The starting design was a 73-residue helical minibinder against a DNA packaging protein, possibly a single domain of it.

Target sequence: MQLTAEELKLLKKHCKIDHNSEDDLLEIYYSWAFHEIASAVTDEPSKYIDWFKSHPLFARATYPLASYYFENRIAYLDRDLSLAPHMVLSTVHKLRGSFEQFLESENDEI

Starting design: SAEEEKARGDAIFLAKMILALIERAGLEEDPLGQKFRRIAERLRRRPSAEVFEELKVLYKEVEARVEEKERQQ

In silico complex, binder last:
């Protein structure tokens, strides 16, 4: 997933990075965090990218999760989502409810 | 060194992410899935900066294919 310059700047701020040498890798970690959260909400996360990116709760979970992956990317560390920040799991729960309401509103436009 | 261990960890992590996307989207027989298997074999034999760069490019290609496939449903 390509990030806008503004999104990448925000991600770097979250990771406390002030250089450009790892921009490609940062985009990949964001994309992975995006898919981990969005696929926990729906089977079609790529269909609703704009909804997820526009939702404040999604952004609040995605950037910390991507930063967590960036900080814990050593091969011998166990990579388990149960070790992720607790707000990620609670945010997934809330996002499921909001997403169901969004889908109902789309169906009402018929 | 710490830098080398970090780079190896990044390559392994990236390969696992690509594999997960391939399996979720059923791309095992797609040309990108075949390309992944060749690159992953090279990674297992000897990690290198070249293999790491190829994996970064491949991740973006696989992600784009998955997004395209999901939008066509």
């Amino acid at each position: 997933m390509q990030l806008t310059a503004e999104e990448l700047k925000l991600l770097k701020k979250h990771c406390k990075i002030d250089h450009n040498s790892e921009d490609d890798l940062l985009e990949i970690y964001y994309s992975w965090a995006f898919h981990e959260i969005a696929s926990a909400v729906t089977d079609e996360p790529s269909k609703y990218i704009d909804w997820f990116k526009s939702h404040p709760l999604f952004a609040r979970a995605t950037y910390p999760l991507a930063s967590y992956y960036f900080e814990n990317r050593i091969a011998y560390l166990d990579r388990d989502l149960s070790l992720a920040p607790h707000m990620v799991l609670s945010t997934v729960h809330k996002l499921r409810g909001s997403f169901e309401q969004f889908l109902e509103s789309e169906n009402d436009e018929i | 060194s710490a830098e080398e261990e970090k780079a190896r960890g990044d390559a392994i992590f990236l390969a696992k992410m690509i594999l997960a996307l391939i399996e979720r989207a059923g791309l095992e027989e797609d040309p990108l899935g075949q390309k992944f298997r060749r690159i992953a074999e090279r990674l297992r034999r000897r990690p290198s900066a070249e293999v790491f760069e190829e994996l970064k490019v491949l991740y973006k290609e696989v992600e784009a294919r998955v997004e395209e496939k999901e939008r066509q449903q």

The binder sat on the target through helices 1 and 3. On helix 1, Phe13 lay against target Tyr29 and Tyr69, Leu14 against Ile28 and Met17 against Trp32, while Asp10 and Arg24 formed salt bridges with target Arg73 and Glu36. On helix 3, Lys56 and Tyr59 covered target Ile28, and three glutamates reached target Met1, Ser31, His35 and Ser46.

All structures and outcomes here were computed, and none was measured in a lab. Each design was made from and compared with the best one so far, called the reference.

## Design 1: L14F

L14F, in helix 1, decreased predicted affinity. Leu14 had rested against target Ile28, and with phenylalanine the binder could not be placed reliably. The ring was probably too bulky for this spot, and leucine stayed.

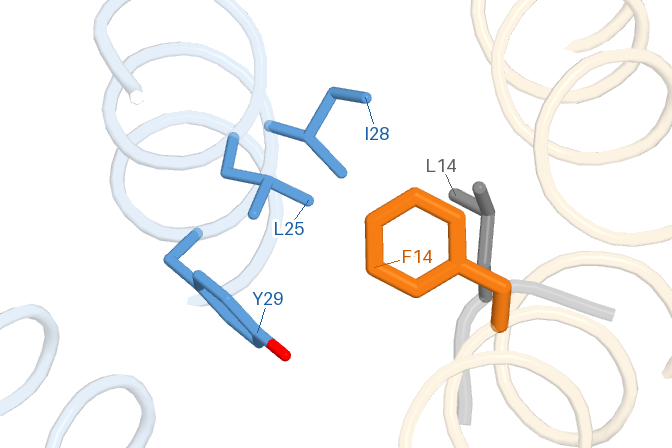
L14F near target Leu25, Ile28 and Tyr29, with the old side chain gray, the new one orange and target residues blue. Only one of the repeated predictions is pictured each time, with dashes for its possible hydrogen bonds; a bond that most other predictions lack is treated as absent in the text.

## Design 2: E5V

Predicted affinity was about the same with E5V, which was not kept. Glu5, early in helix 1, had only grazed target Tyr76, and valine made no lasting contact, so little was lost or gained.

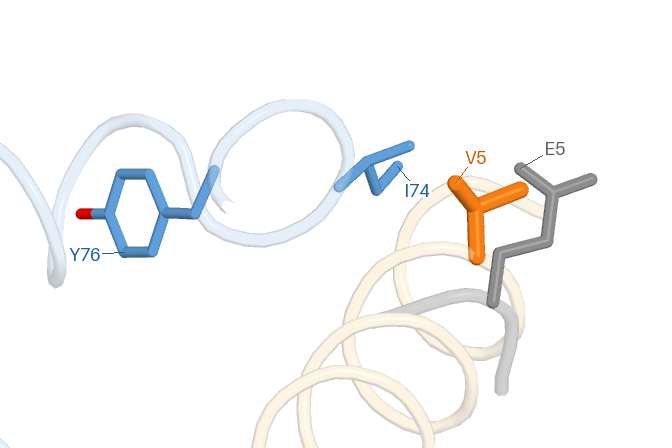
E5V with target Ile74 and Tyr76.

## Design 3: E63Y

E63Y, in helix 3, increased predicted affinity and became the reference. Glu63 had hydrogen-bonded to target Ser31, His35 and the Met1 backbone. Tyrosine lay against all three residues and bonded to the Ser31 backbone, suggesting that the site suited a broad ring with a polar tip. Nearby, binder Tyr59 gained hydrogen bonds to target Ser31 and the Ile28 backbone, and binder Glu67 gained one to the Met1 backbone.

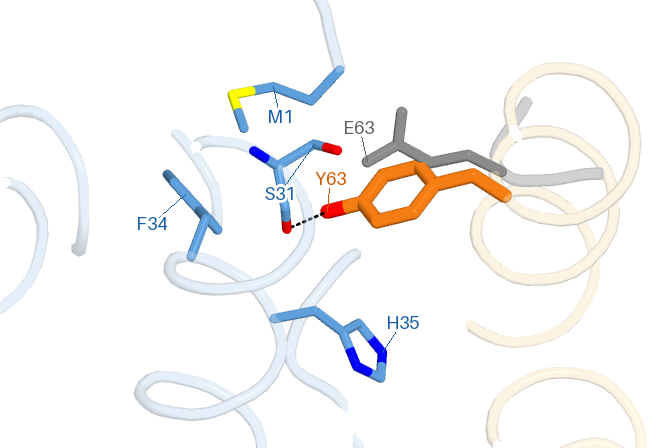
E63Y among target Met1, Ser31, Phe34 and His35.

## Design 4: Y59I

With Y59I, in helix 3, predicted affinity decreased. Tyr59 had covered target Ile28 and hydrogen-bonded to Ser31 and the backbones of Ile28 and Trp32. Isoleucine has neither the reach nor the hydroxyl for this, which may explain why the binder's position became uncertain. Tyrosine was retained.

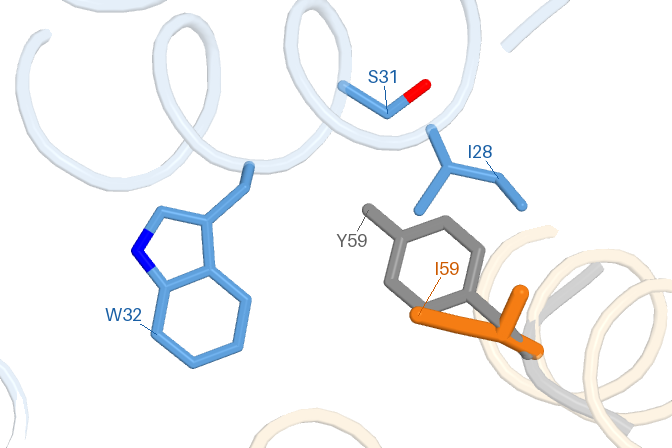
Y59I beside target Ile28, Ser31 and Trp32.

## Design 5: D10F, Y59R, V66E

Together, D10F, Y59R and V66E decreased predicted affinity sharply and were dropped. No dependable binding mode emerged. The changes removed Asp10's salt bridge to target Arg73 and the well-connected Tyr59 ring, and put a charge where Val66 had brushed target His35. Losing Tyr59 plausibly contributed, given design 4, but the effects could not be separated.

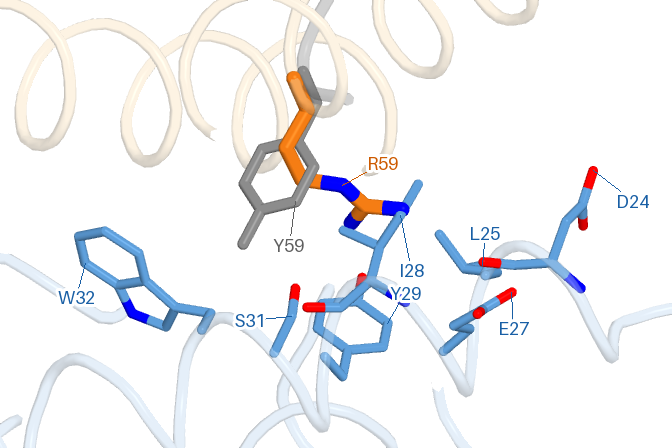
Y59R laid onto the earlier design's pose, with target residues including Ile28, Ser31 and Trp32.

## Design 6: E67F

E67F, in helix 3, decreased predicted affinity and was discarded. Glu67 had touched target Met1 and Ser46 and hydrogen-bonded to the Met1 backbone, whereas phenylalanine lay against Ser46 and Ile49. Binder Arg24 also lost its salt bridge to target Glu36, and binder Glu70 its hydrogen bond to His35 and contact with Pro45. The new nonpolar contact apparently did not repay these losses.

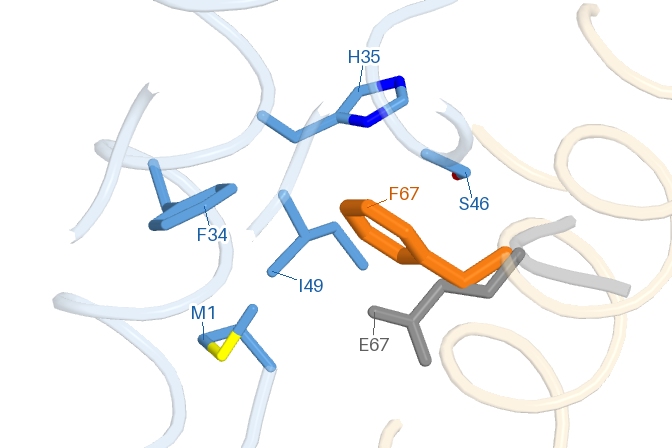
E67F near target Met1, Phe34, His35, Ser46 and Ile49.

## Design 7: G9D, F13Y, K56H

G9D, F13Y and K56H brought a large decrease in predicted affinity, and none was kept. Gly9 had sat close to target Arg73 and Ile74, Phe13 had nestled among Tyr29, Tyr69, Arg73 and Leu77, and Lys56 had paired with Asp24. The variant had no reliable placement. Added polarity on helix 1 or the missing salt bridge could have been responsible.

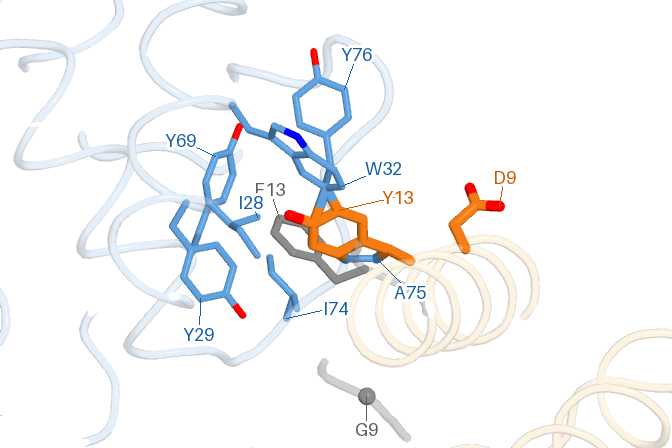
F13Y and G9D with target residues including Tyr29, Tyr69 and Ile74.

## Design 8: D10N, R24M, Q73V

Combining D10N, R24M and Q73V strongly decreased predicted affinity, so the reference stood. The first two removed the charges that had paired with target Arg73 and Glu36, and the binder's position became uncertain. Terminal Gln73 had only skimmed target Asp43, Glu44 and Lys47, making the other changes likelier causes, though neither was isolated.

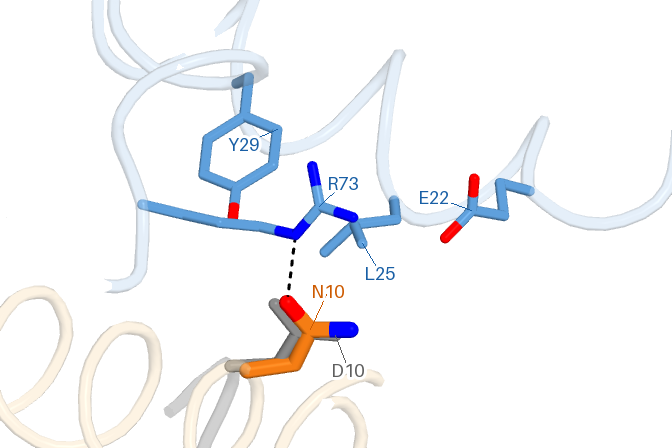
D10N near target Glu22, Leu25, Tyr29 and Arg73.

## Design 9: E5L, D10S

E5L and D10S, both in helix 1, increased predicted affinity and were carried forward. Asp10 had paired with target Arg73 but also sat near the negative Glu22. Serine hydrogen-bonded to Arg73, plausibly holding it without that repulsion. Leu5 added a light touch on target Leu77, so either change may have helped.

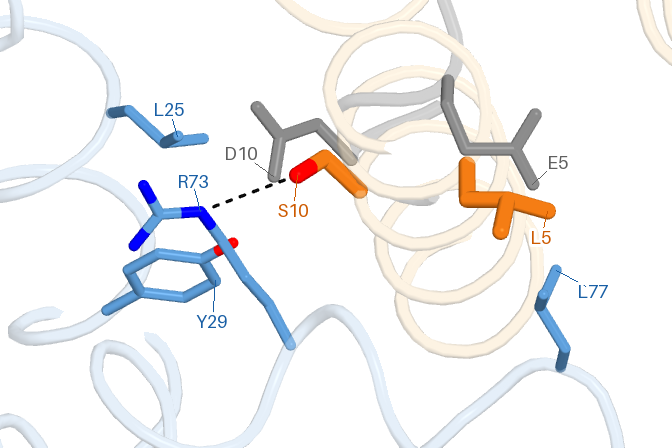
D10S and E5L with target Leu25, Tyr29, Arg73 and Leu77.

## Design 10: L21K

Predicted affinity decreased steeply with L21K, in helix 1. Leu21 had lain against target Trp32, and the lysine variant found no convincing fit. Partly burying a charge in this hydrophobic contact was probably costly, and leucine stayed.

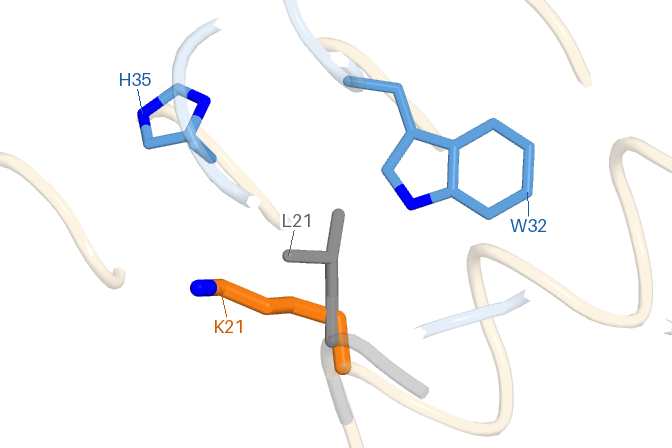
L21K beside target Trp32 and His35.

## Design 11: E67V

E67V decreased predicted affinity and was not adopted. Glu67 had rested on target Ser46, which valine hardly reached. Binder Tyr59 lost its hydrogen bond to the target Ile28 backbone, although binder Arg24 and Arg71 gained bonds to His35 and the Ser46 backbone. With design 6, this suggested that position 67 preferred a long polar side chain.

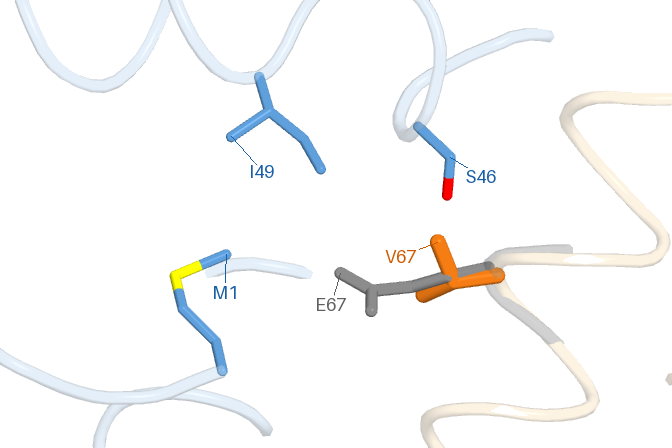
E67V with target Met1, Ser46 and Ile49.

## Design 12: S10W

S10W greatly decreased predicted affinity. Serine's hydrogen bond to target Arg73 was removed, and no trustworthy complex was modelled. Tryptophan probably needed more room than this part of helix 1 had, and serine remained.

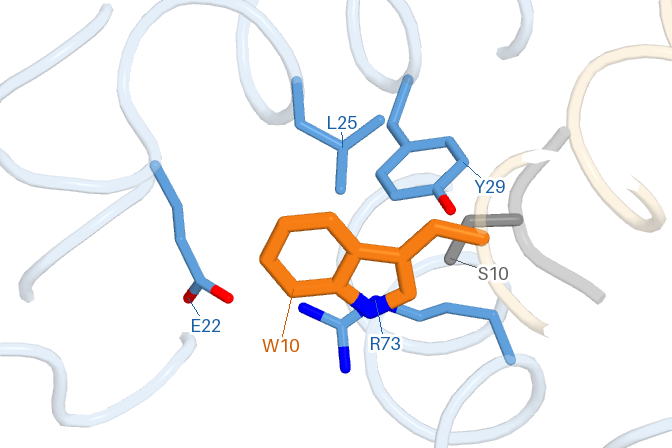
S10W among target Glu22, Leu25, Tyr29 and Arg73.

## Design 13: K56F

K56F, in helix 3, caused a large decrease in predicted affinity and was dropped. Lys56 had both leaned on target Ile28 and formed a salt bridge with Asp24. Phenylalanine offers nonpolar surface but no charge, a likely reason that the binder no longer settled into a clear position.

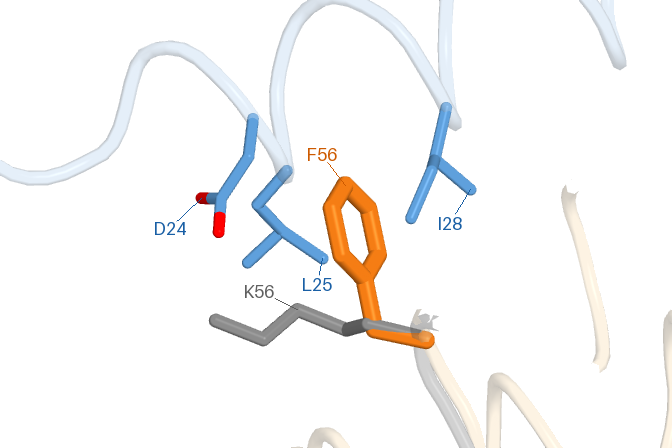
K56F laid onto the earlier design's pose, with target Asp24, Leu25 and Ile28.

## Design 14: A7M

Predicted affinity increased with A7M, in helix 1, giving a new reference. Neither alanine nor methionine touched the target consistently. Binder Leu5 gained contact with target Ile74, so the effect may have been indirect, but position 7's own contacts did not explain it.

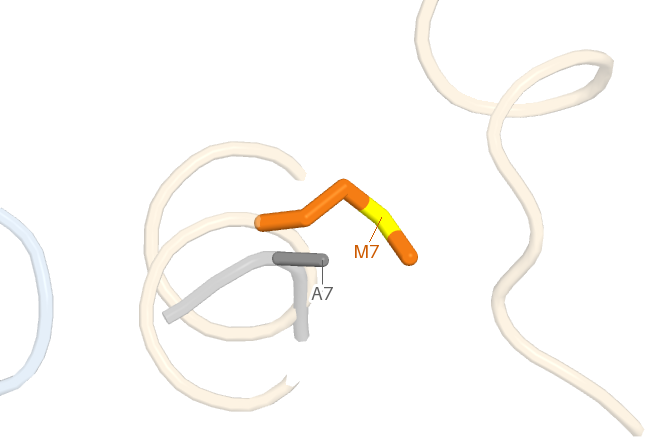
A7M, with no target residue close enough to draw.

## Design 15: G9A, L14V, R38E

G9A, L14V and R38E together increased predicted affinity, and all entered the reference. Where glycine had scarcely met the target, Ala9 fitted against Arg73, Ile74 and Leu77; alanine also tends to stabilize helices. Val14 only brushed target Leu25 and Ile28, loosening leucine's contact with the latter, and position 38 in helix 2 stayed off the interface. Binder Lys16 gained a hydrogen bond to the target Arg79 backbone. Ala9 was a plausible contributor but was not tested alone.

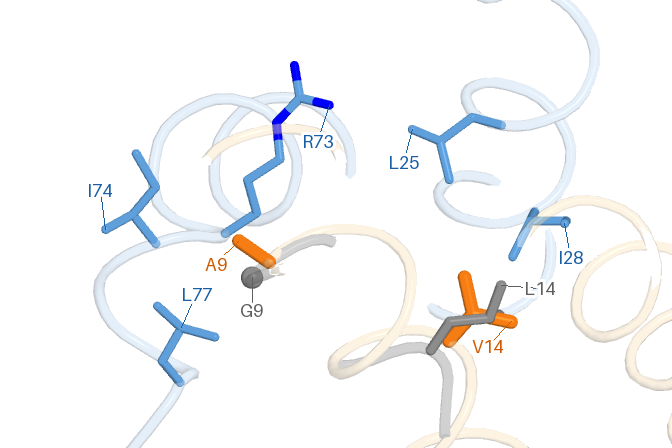
G9A and L14V with target Leu25, Ile28, Arg73, Ile74 and Leu77.

## Design 16: R24M, K56R, E70Y

With R24M, K56R and E70Y, predicted affinity decreased sharply, and the set was rejected. Arg24 had contacted target Trp32 and Glu36, Lys56 had paired with Asp24, and Glu70 had hydrogen-bonded to His35 and Ser46. Position 56 kept its charge, but three polar anchors changed at once, and the resulting uncertain placement could not be traced to one.

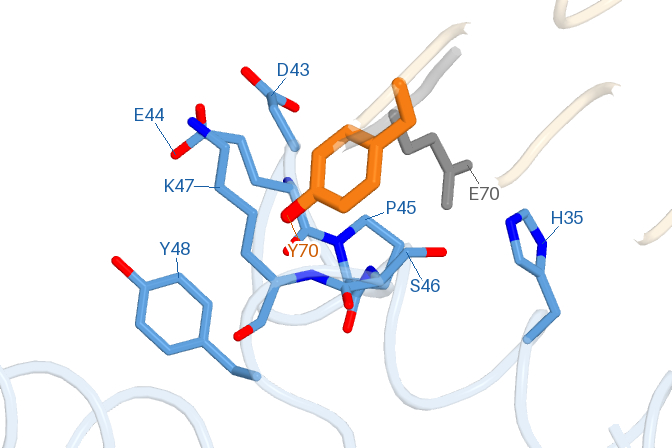
E70Y laid onto the earlier design's pose, with target residues including His35, Pro45 and Ser46.

## Design 17: I39V

I39V left predicted affinity essentially unchanged and was not kept. Neither residue at this helix 2 position engaged the target, consistent with a neutral trim of one methyl group.

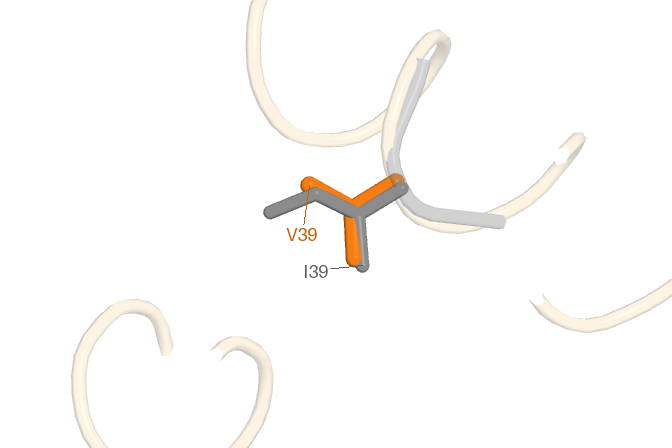
I39V, with no target residue near enough to show.

## Design 18: G33A

Predicted affinity held about level with G33A, also in helix 2. Neither glycine nor alanine made a stable target contact. Binder Lys16 gained a hydrogen bond to the target Leu77 backbone without evident benefit, and the reference stood.

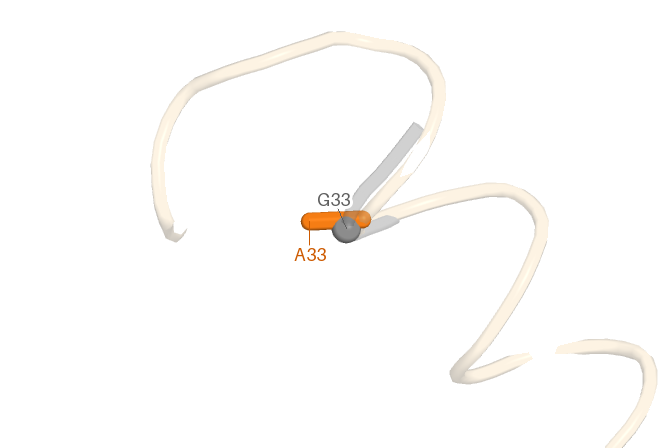
G33A, with no target residue within drawing range.

## Design 19: V14E, R24K, Y59I

V14E, R24K and Y59I greatly decreased predicted affinity and were discarded. They put a charge near target Leu25 and Ile28, shortened the partner of target Glu36 and removed Tyr59's hydrogen bonds, leaving no clear binding mode. Y59I had already been unfavorable alone, and the others may have added to the loss.

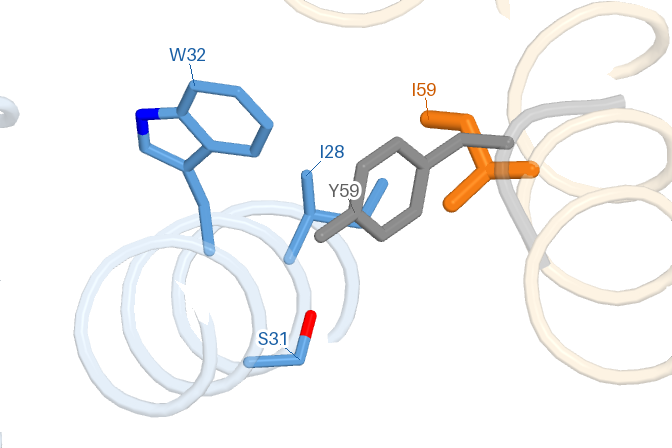
Y59I laid onto the earlier design's pose, with target Ile28, Ser31 and Trp32.

## The final design

Design 15 was the best overall, carrying E5L, A7M, G9A, D10S, L14V, R38E and E63Y. Its predicted affinity was far higher than the starting design's, and its interface was modelled with confidence.

Final sequence: SAEELKMRASAIFVAKMILALIERAGLEEDPLGQKFREIAERLRRRPSAEVFEELKVLYKEVYARVEEKERQQ

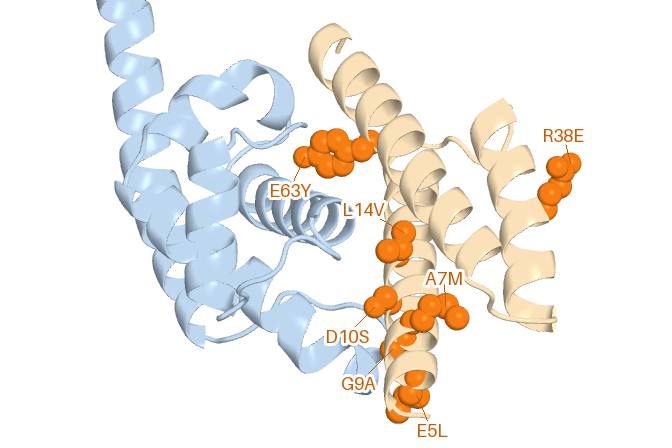
The final complex, with the target pale blue, the binder pale orange and side chains that differ from the start as orange spheres.

## What the target wanted

On binder helix 1, the predictions favored a largely hydrophobic face: Phe13 among target Tyr29, Tyr69 and Tyr76, Met17 and Leu21 on Trp32, and Leu5 and Ile12 on Ile74 and Leu77. Small residues, Ala9 and Ser10, suited the space beside target Arg73, and Arg24 complemented target Glu36, although most evidence for these three came from combined changes. Met7 helped without a direct contact.

On helix 3, they favored tyrosines at 59 and 63, which combined packing with hydrogen bonds from target Ile28 to His35. Lys56 supplied a positive charge opposite target Asp24, and Glu67 and Glu70 offered long polar side chains near target Ser46. Single changes in helix 2 made little difference.

The predictions argued against large aromatic residues at binder positions 10, 14 and 56, lysine at 21, isoleucine in place of Tyr59, and hydrophobic replacements for Glu67.